# A minibinder for bacterial thiamine-phosphate synthase

The target is bacterial thiamine-phosphate synthase.

Target sequence: MSLHRHAEKCRWGIYVILDRYLAKKSHLEIAREVIAGGARVIQLRDKHASRSELVEIGRELRQLTRAAGVTFIVNDYPEVAVEVDADGVHLGQEDRAVHEARQLVGRDKIVGLSTHTLDQALAAMELPVDYIGVGPVYATSTKENPWPVVGVELVRKVKKRVALPIVAIGGITEQCIPELVAAGADNVAMIGELMRAAHLREKMESLVQTFENAKALFEQQPGAR

Starting binder: SDDDDLSEDEFKKKNKGRKALNKEFQKIIKEARKIFAMLRDDDELYDAFREALLEIFKLYVKSLNDLKKMKEPIKLFKKVNKIYGKLAKEVNK

Structure prediction before any mutation:
Amino acid sequence: MSLHRHAEKCRWGIYVILDRYLAKKSHLEIAREVIAGGARVIQLRDKHASRSELVEIGRELRQLTRAAGVTFIVNDYPEVAVEVDADGVHLGQEDRAVHEARQLVGRDKIVGLSTHTLDQALAAMELPVDYIGVGPVYATSTKENPWPVVGVELVRKVKKRVALPIVAIGGITEQCIPELVAAGADNVAMIGELMRAAHLREKMESLVQTFENAKALFEQQPGAR
Amino acid sequence: SDDDDLSEDEFKKKNKGRKALNKEFQKIIKEARKIFAMLRDDDELYDAFREALLEIFKLYVKSLNDLKKMKEPIKLFKKVNKIYGKLAKEVNK
Repeated sequence: MSLHRHAEKCRWGIYVILDRYLAKKSHLEIAREVIAGGARVIQLRDKHASRSELVEIGRELRQLTRAAGVTFIVNDYPEVAVEVDADGVHLGQEDRAVHEARQLVGRDKIVGLSTHTLDQALAAMELPVDYIGVGPVYATSTKENPWPVVGVELVRKVKKRVALPIVAIGGITEQCIPELVAAGADNVAMIGELMRAAHLREKMESLVQTFENAKALFEQQPGAR
Repeated sequence: SDDDDLSEDEFKKKNKGRKALNKEFQKIIKEARKIFAMLRDDDELYDAFREALLEIFKLYVKSLNDLKKMKEPIKLFKKVNKIYGKLAKEVNK
């Protein structure tokens, strides 16, 4: 059995993390706009919602994402991911143990794991996960985070040593995308700059285009390094 | 992004400018890929070009968010295209 069964499909580009408080819109309104703008993955994240609210929101998001062929990830809670039939769950270092989460969601679901050091990223290769977060890459004032800013250099180091798809996260703006892709990020997580955009669909289109341009320039090419 | 302060007409005009700028950047991508191919056996020059291209790309992204002067970035990137075209010809010799 492959330990990283779904890794090859965890290459979405712009990894959208919903935040209704920054957007001042419902999760569903946000999701419709970013899907229209070309999103291929959406994470439901709401630190203030109750579990029952997350399930209600998650069911609506699942219908929308399934109809659009967009990957749907639930943050923190494997049980919510199972209940709403999400495509996967994302875990932090302080969340449910990876093996327990894998048992709960089964072999057919995506499991992602946040990492904050090279040692954590290396250890993830021995865990039943399909992608890793690497961050926080840049400073952010809107997120409680016990981990120090790790910088683009950690992304580069992880890319050299770890075969799992990388989602670079933390303080990322469109301006950051070229250097993160050049460093080896397979995905970049977007929260604040995207959620605050007045023209959410068009902003999402720009982010997708910028990511694809960076990929075209900086991904390894045949006969090159 | 300063898009929040735009009238509907100003936003549409800026969005057309962003598309025109992207067309110029697509040409830069094509020339850059030729140059990367020519430099594949020279690690120092390859890495130097990669770093220079990163800086040009950062300028491109900054230009996408310039609400008032889309013609200036488009002119700039046409000049960058000429430079990369000349560079590709010289390295190929």

Every complex described here is a computed model, and every outcome is a prediction rather than a measurement.

## The N-terminal loop and the first two helices

The starting binder serves as the template until a step improves on it. The first step pairs p.Asp4Gln with p.Arg50Tyr. Binder Asp4, in the N-terminal loop, hydrogen-bonds to the backbone of target Ala198, while Arg50, on helix 2, does so at target Ala182 and Phe218. The modelled interaction gets weaker, and both swaps are dropped. Gln4 has no lasting partner, and Tyr50 only rests against target Phe218. The lost backbone bonds are a likely cause, though neither swap can be blamed alone.

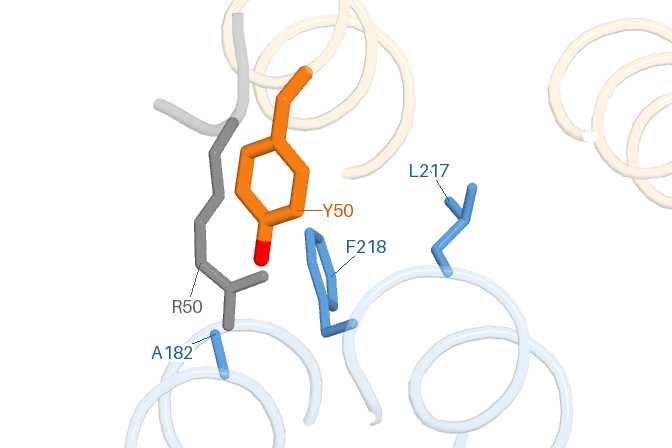
The swap p.Arg50Tyr, with the old side chain in gray, the new one in orange, and target Ala182, Leu217 and Phe218 in blue. These views use one predicted model apiece and draw its polar contacts as dashes; the text follows the consensus of the predictions, so the two can differ.

The swap p.Ile28Leu alters a helix 1 residue that has no stable contact with the target. It is predicted to be neutral and is not kept. Leucine also stays clear of the target and probably fills much the same space.

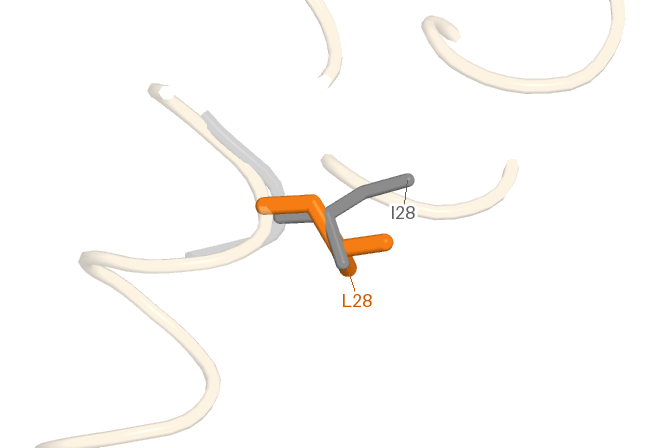
The swap p.Ile28Leu, with no target residue near enough to draw.

Further along helix 1, p.Arg40Ser replaces an arginine that grazes target Gly223. The modelled interaction is essentially unchanged, so the template stands. Ser40 just brushes target Arg225, suggesting a peripheral position.

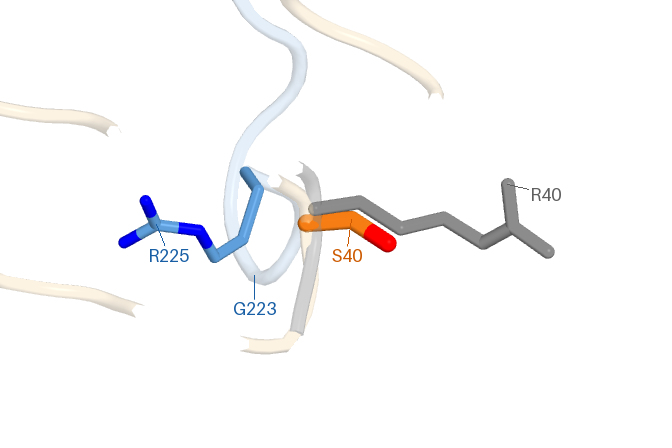
The swap p.Arg40Ser beside target Gly223 and Arg225.

## Helix 2 and its neighbours

Binder Leu54 lies against target Pro178, Glu179, Ala182 and Phe218, and p.Leu54Arg puts a charge in its place. The predicted effect is neutral, and leucine stays. Arg54 gives up that packing and approaches the like charge of target Arg156, while binder Tyr60 replaces Gln26 in hydrogen-bonding to target Asn213. These contacts do not explain why the cost is so small.

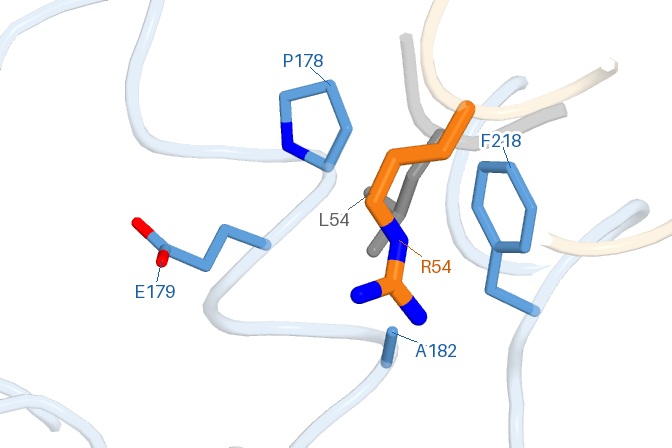
The swap p.Leu54Arg with target Pro178, Glu179, Ala182 and Phe218.

Next door, p.Leu53Ile reshapes a side chain touching target Leu217 and Phe218. The modelled interaction holds level, and the swap is set aside. Isoleucine touches the same residues, so this hydrophobic patch seems to accept either branching pattern.

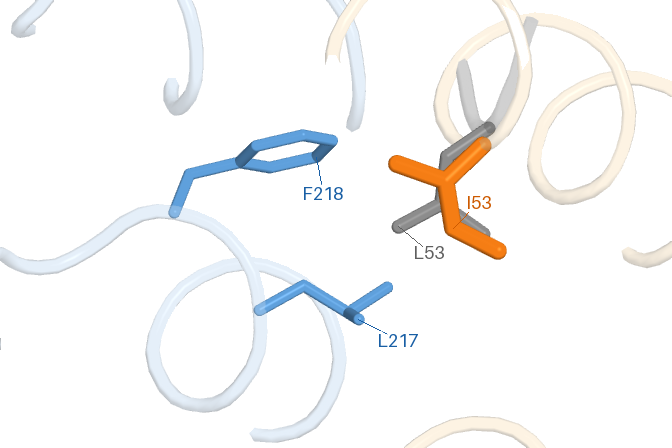
The swap p.Leu53Ile against target Leu217 and Phe218.

Also on helix 2, p.Asp43Glu comes with p.Lys58Arg. Binder Asp43 has no regular target partner, whereas Lys58 makes a backbone hydrogen bond to target Gln175 and a salt bridge to target Glu179. The pair is predicted to be neutral and is not retained. Arg58 preserves both interactions, Glu43 pairs with target Arg225, and binder Leu54 loses target Glu179. The added salt bridge may be worth little because water competes for exposed charges.

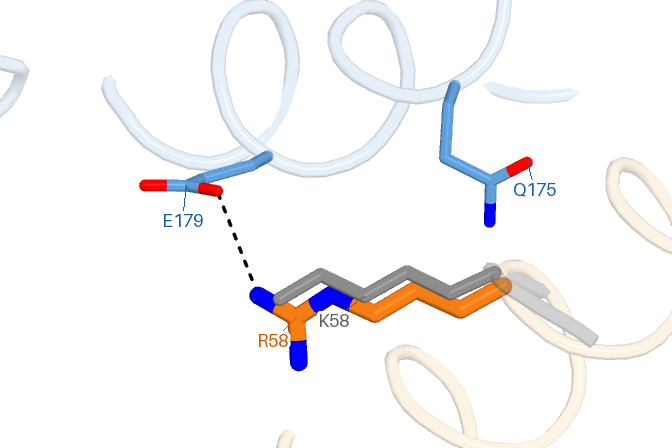
The swap p.Lys58Arg with target Gln175 and Glu179.

The next step combines p.Phe25Glu and p.Tyr46Phe. On helix 1, Phe25 lies against target Asn213 and Leu217; on helix 2, Tyr46 skims target Ala224 and Arg225. The modelled interaction gets much weaker, and the pair is discarded. The binder cannot be placed reliably, so no new contacts can be read. A carboxylate next to target Leu217 could plausibly disrupt hydrophobic packing, but the loss of the tyrosine hydroxyl may also contribute.

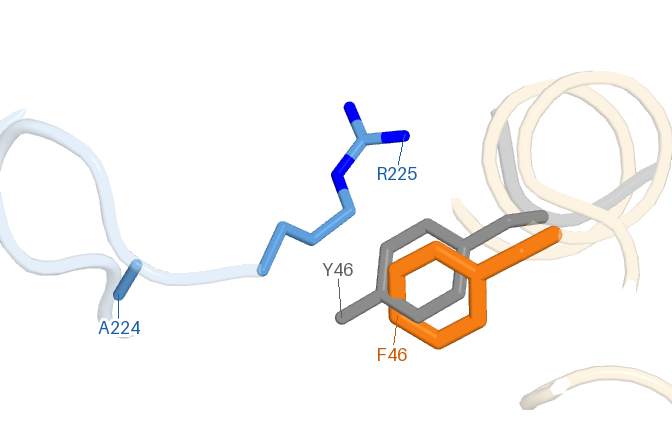
The swap p.Tyr46Phe near target Ala224 and Arg225.

Within helix 2, p.Leu54His and p.Lys62Gln change the leucine beside target Pro178, Glu179, Ala182 and Phe218, and a lysine with a backbone hydrogen bond to target Gln175. The prediction is neutral, leaving the template in place. His54 retains only target Phe218, and Gln62 keeps the backbone bond. Binder Arg50 loses its bond to target Ala182, but new contacts may compensate: binder Arg18 meets target Ser206, and binder Tyr60 bonds to target Asn213.

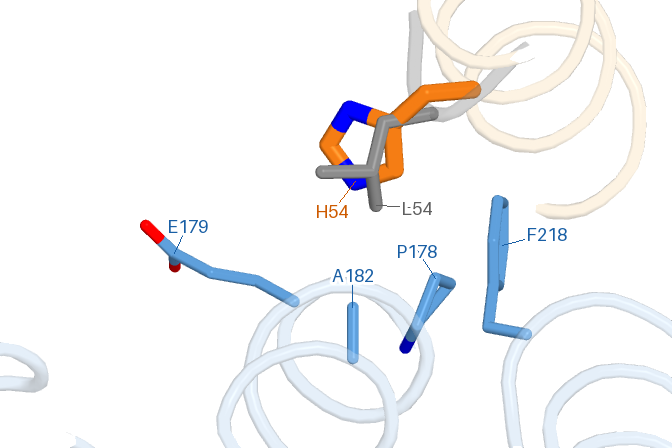
The swap p.Leu54His with target Pro178, Glu179, Ala182 and Phe218.

## The surface around target Asn213 and Leu217

The swap p.Phe57Ala removes a helix 2 ring that reaches target Pro178, Thr210, Asn213, Ala214, Leu217 and Phe218. It is predicted to be neutral and is not adopted. Ala57 touches only target Pro178, and binder Tyr60 again bonds to target Asn213. Despite its broad footprint, the ring apparently gives little net benefit.

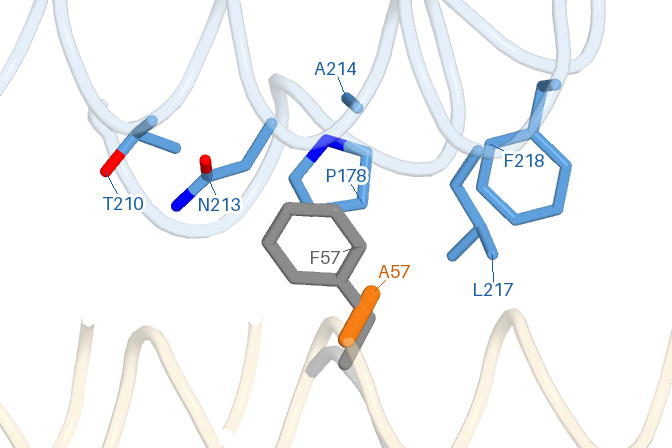
The swap p.Phe57Ala among target Pro178, Thr210, Asn213, Ala214, Leu217 and Phe218.

On helix 1, p.Ile29Val shortens a side chain resting on target Asn213 and Leu217. The modelled interaction stays about the same, and isoleucine remains. Valine reaches both partners, which probably suffices, although binder Gln26 loses its bond to target Asn213 and binder Leu54 parts from target Glu179.

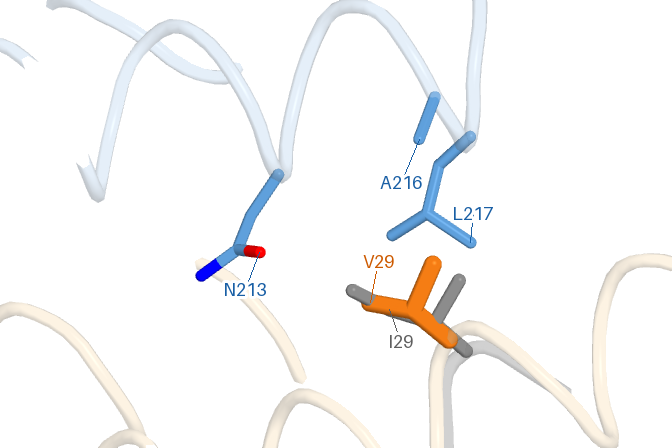
The swap p.Ile29Val with target Asn213, Ala216 and Leu217.

## Helices 3 and 2

The swap p.Asn81Leu falls on helix 3, where the asparagine makes no sustained target contact. It is predicted to be beneficial, and this design becomes the template. Leu81 does not engage the target either. Elsewhere, binder Asn22 gains a hydrogen bond to target Gln209, and binder Lys62 settles against target Gln175, while binder Ile29, Leu54 and Phe57 lose target Leu217, Glu179 and Thr210, respectively. The effect is presumably indirect: leucine favors helices more than asparagine does and may steady the fold.

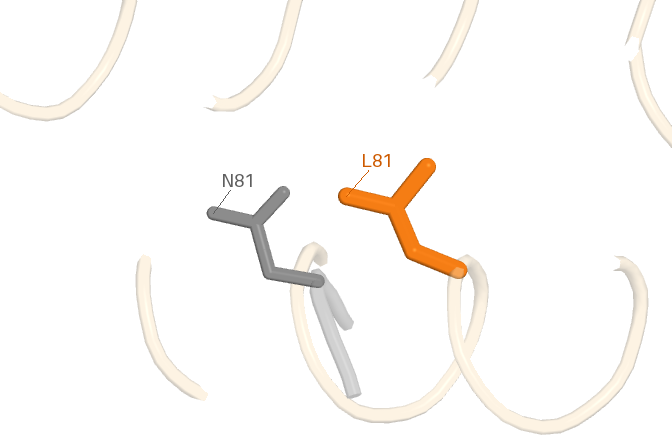
The swap p.Asn81Leu, with the old binder overlaid on the new pose and no target residue near enough to draw.

On helix 2, p.Asp47Ser removes an aspartate that began in a salt bridge with target Arg225 but only grazes it in this template. The predicted effect is neutral, and the swap is not kept. Ser47 has no firm target contact, and binder Arg18 reaches target Ser206. Pairing with the target's terminal arginine again seems to matter little.

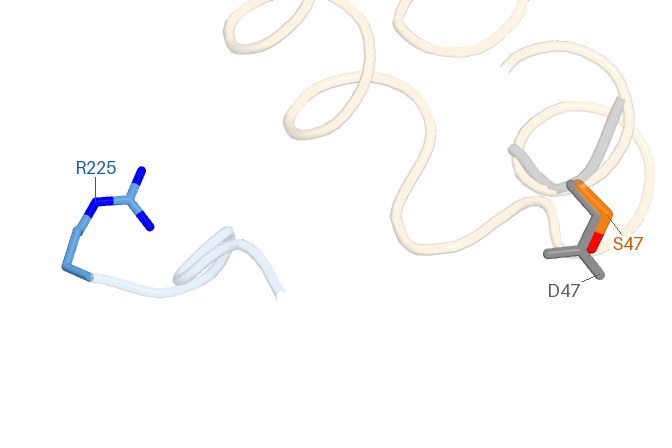
The swap p.Asp47Ser near target Arg225.

With p.Phe57Asp, a small acid replaces the ring, which now touches target Pro178, Asn213, Ala214, Leu217 and Phe218. The modelled interaction gets stronger, and the swap joins the template. Asp57 contacts target Pro178 and Phe218, while target Leu217 gains binder Phe25 and Ile29 and loses binder Leu53. Less bulk may let helix 1 seat better. Yet alanine was neutral on the earlier template, so size alone is not a sufficient explanation, and the contacts reveal no role for the charge.

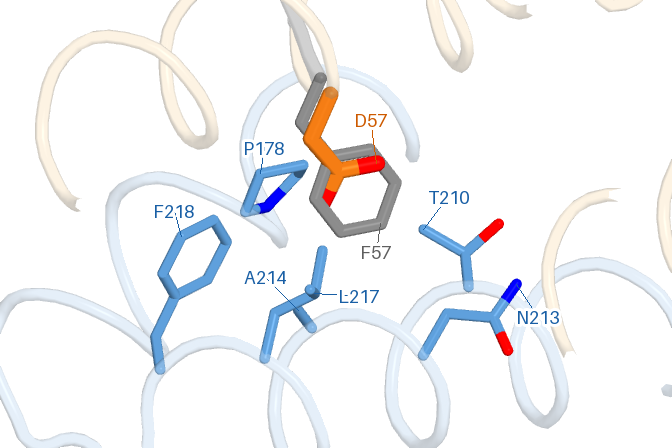
The swap p.Phe57Asp among target Pro178, Thr210, Asn213, Ala214, Leu217 and Phe218.

## Helix 1 and the rim of the interface

Another step joins p.Arg33Phe to p.Leu53Ile. Binder Arg33, on helix 1, hydrogen-bonds to the backbone of target Ala216, and binder Leu53 now touches only target Phe218. Together the swaps are predicted to be neutral, and neither is kept. Phe33 lies against target Gln221 and Pro222, with a backbone bond to the former, and Ile53 regains target Leu217. Binder Phe36, Ala37 and Tyr46 also engage the target's tail, whose likely flexibility may limit the value of these contacts.

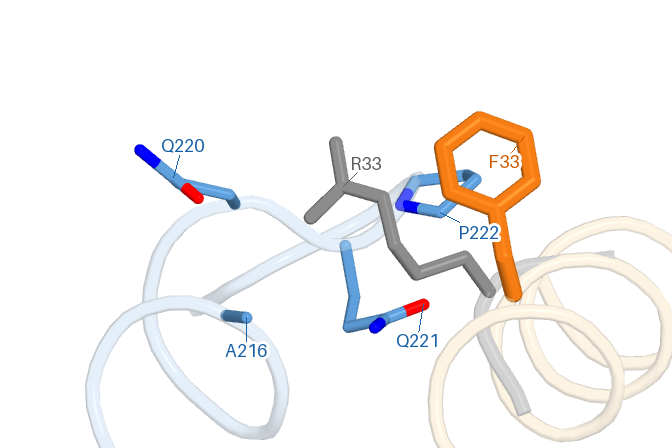
The swap p.Arg33Phe with target Ala216, Gln220, Gln221 and Pro222.

The swaps p.Asn15Glu and p.Pro73Ala arrive together. Asn15, on helix 1, lightly touches target Glu202, and Pro73, on helix 3, has no consistent target contact. The modelled interaction gets stronger, and both enter the template. Glu15 still only brushes target Glu202, Ala73 stays off the interface, and binder Leu64 gains contact with target Glu174. Both new residues favor helices more than the old ones, so a steadier fold is plausible, but their effects cannot be separated.

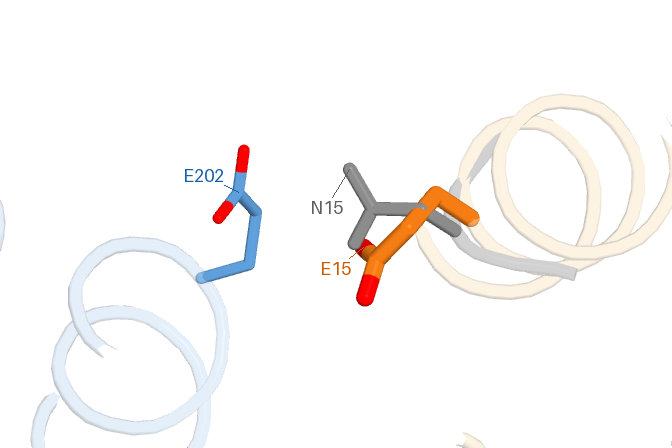
The swap p.Asn15Glu beside target Glu202.

## The whole interface

The best design carries p.Asn15Glu, p.Phe57Asp, p.Pro73Ala and p.Asn81Leu. Its modelled interaction is much stronger than the starting binder's, and its interface is predicted with confidence.

Final binder: SDDDDLSEDEFKKKEKGRKALNKEFQKIIKEARKIFAMLRDDDELYDAFREALLEIDKLYVKSLNDLKKMKEAIKLFKKVLKIYGKLAKEVNK

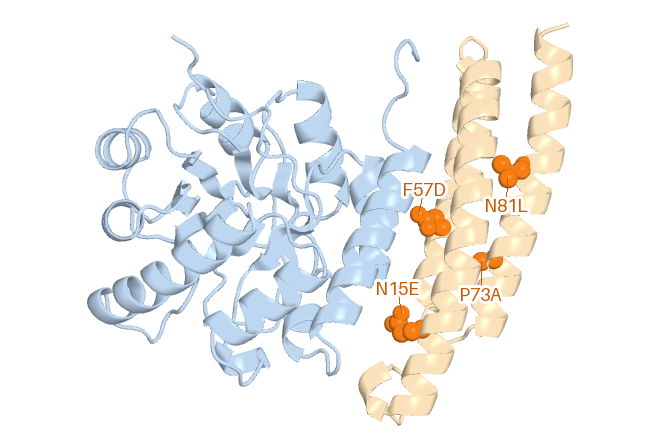
The final complex, with the target in pale blue, the binder in pale orange, and side chains that differ from the start as orange spheres.

The predictions favor hydrophobic side chains facing target Leu217 and Phe218: binder Phe25 and Ile29 cover the former, and binder Leu53 and Leu54 the latter. Similar aliphatic residues are tolerated at 29 and 53, and position 54 even accepts polar ones. Binder Val61 and Leu64 extend the packing toward target Glu174, while binder Phe11 covers target His199 and Glu202. At binder position 57, aspartate is preferred to phenylalanine.

Around this core, the favored design keeps hydrogen-bonding side chains. Binder Asn22 and Gln26 engage target Asn213, and binder Asp4, Arg33 and Arg50 reach the target backbone. Helix-friendly residues outside the main contact surface also appear to help, whereas extra contacts with the target's tail bring no clear predicted gain. The predictions argue against giving up the backbone bonds of binder Asp4 and Arg50 together, and most strongly against combining an acid at position 25 with phenylalanine at 46.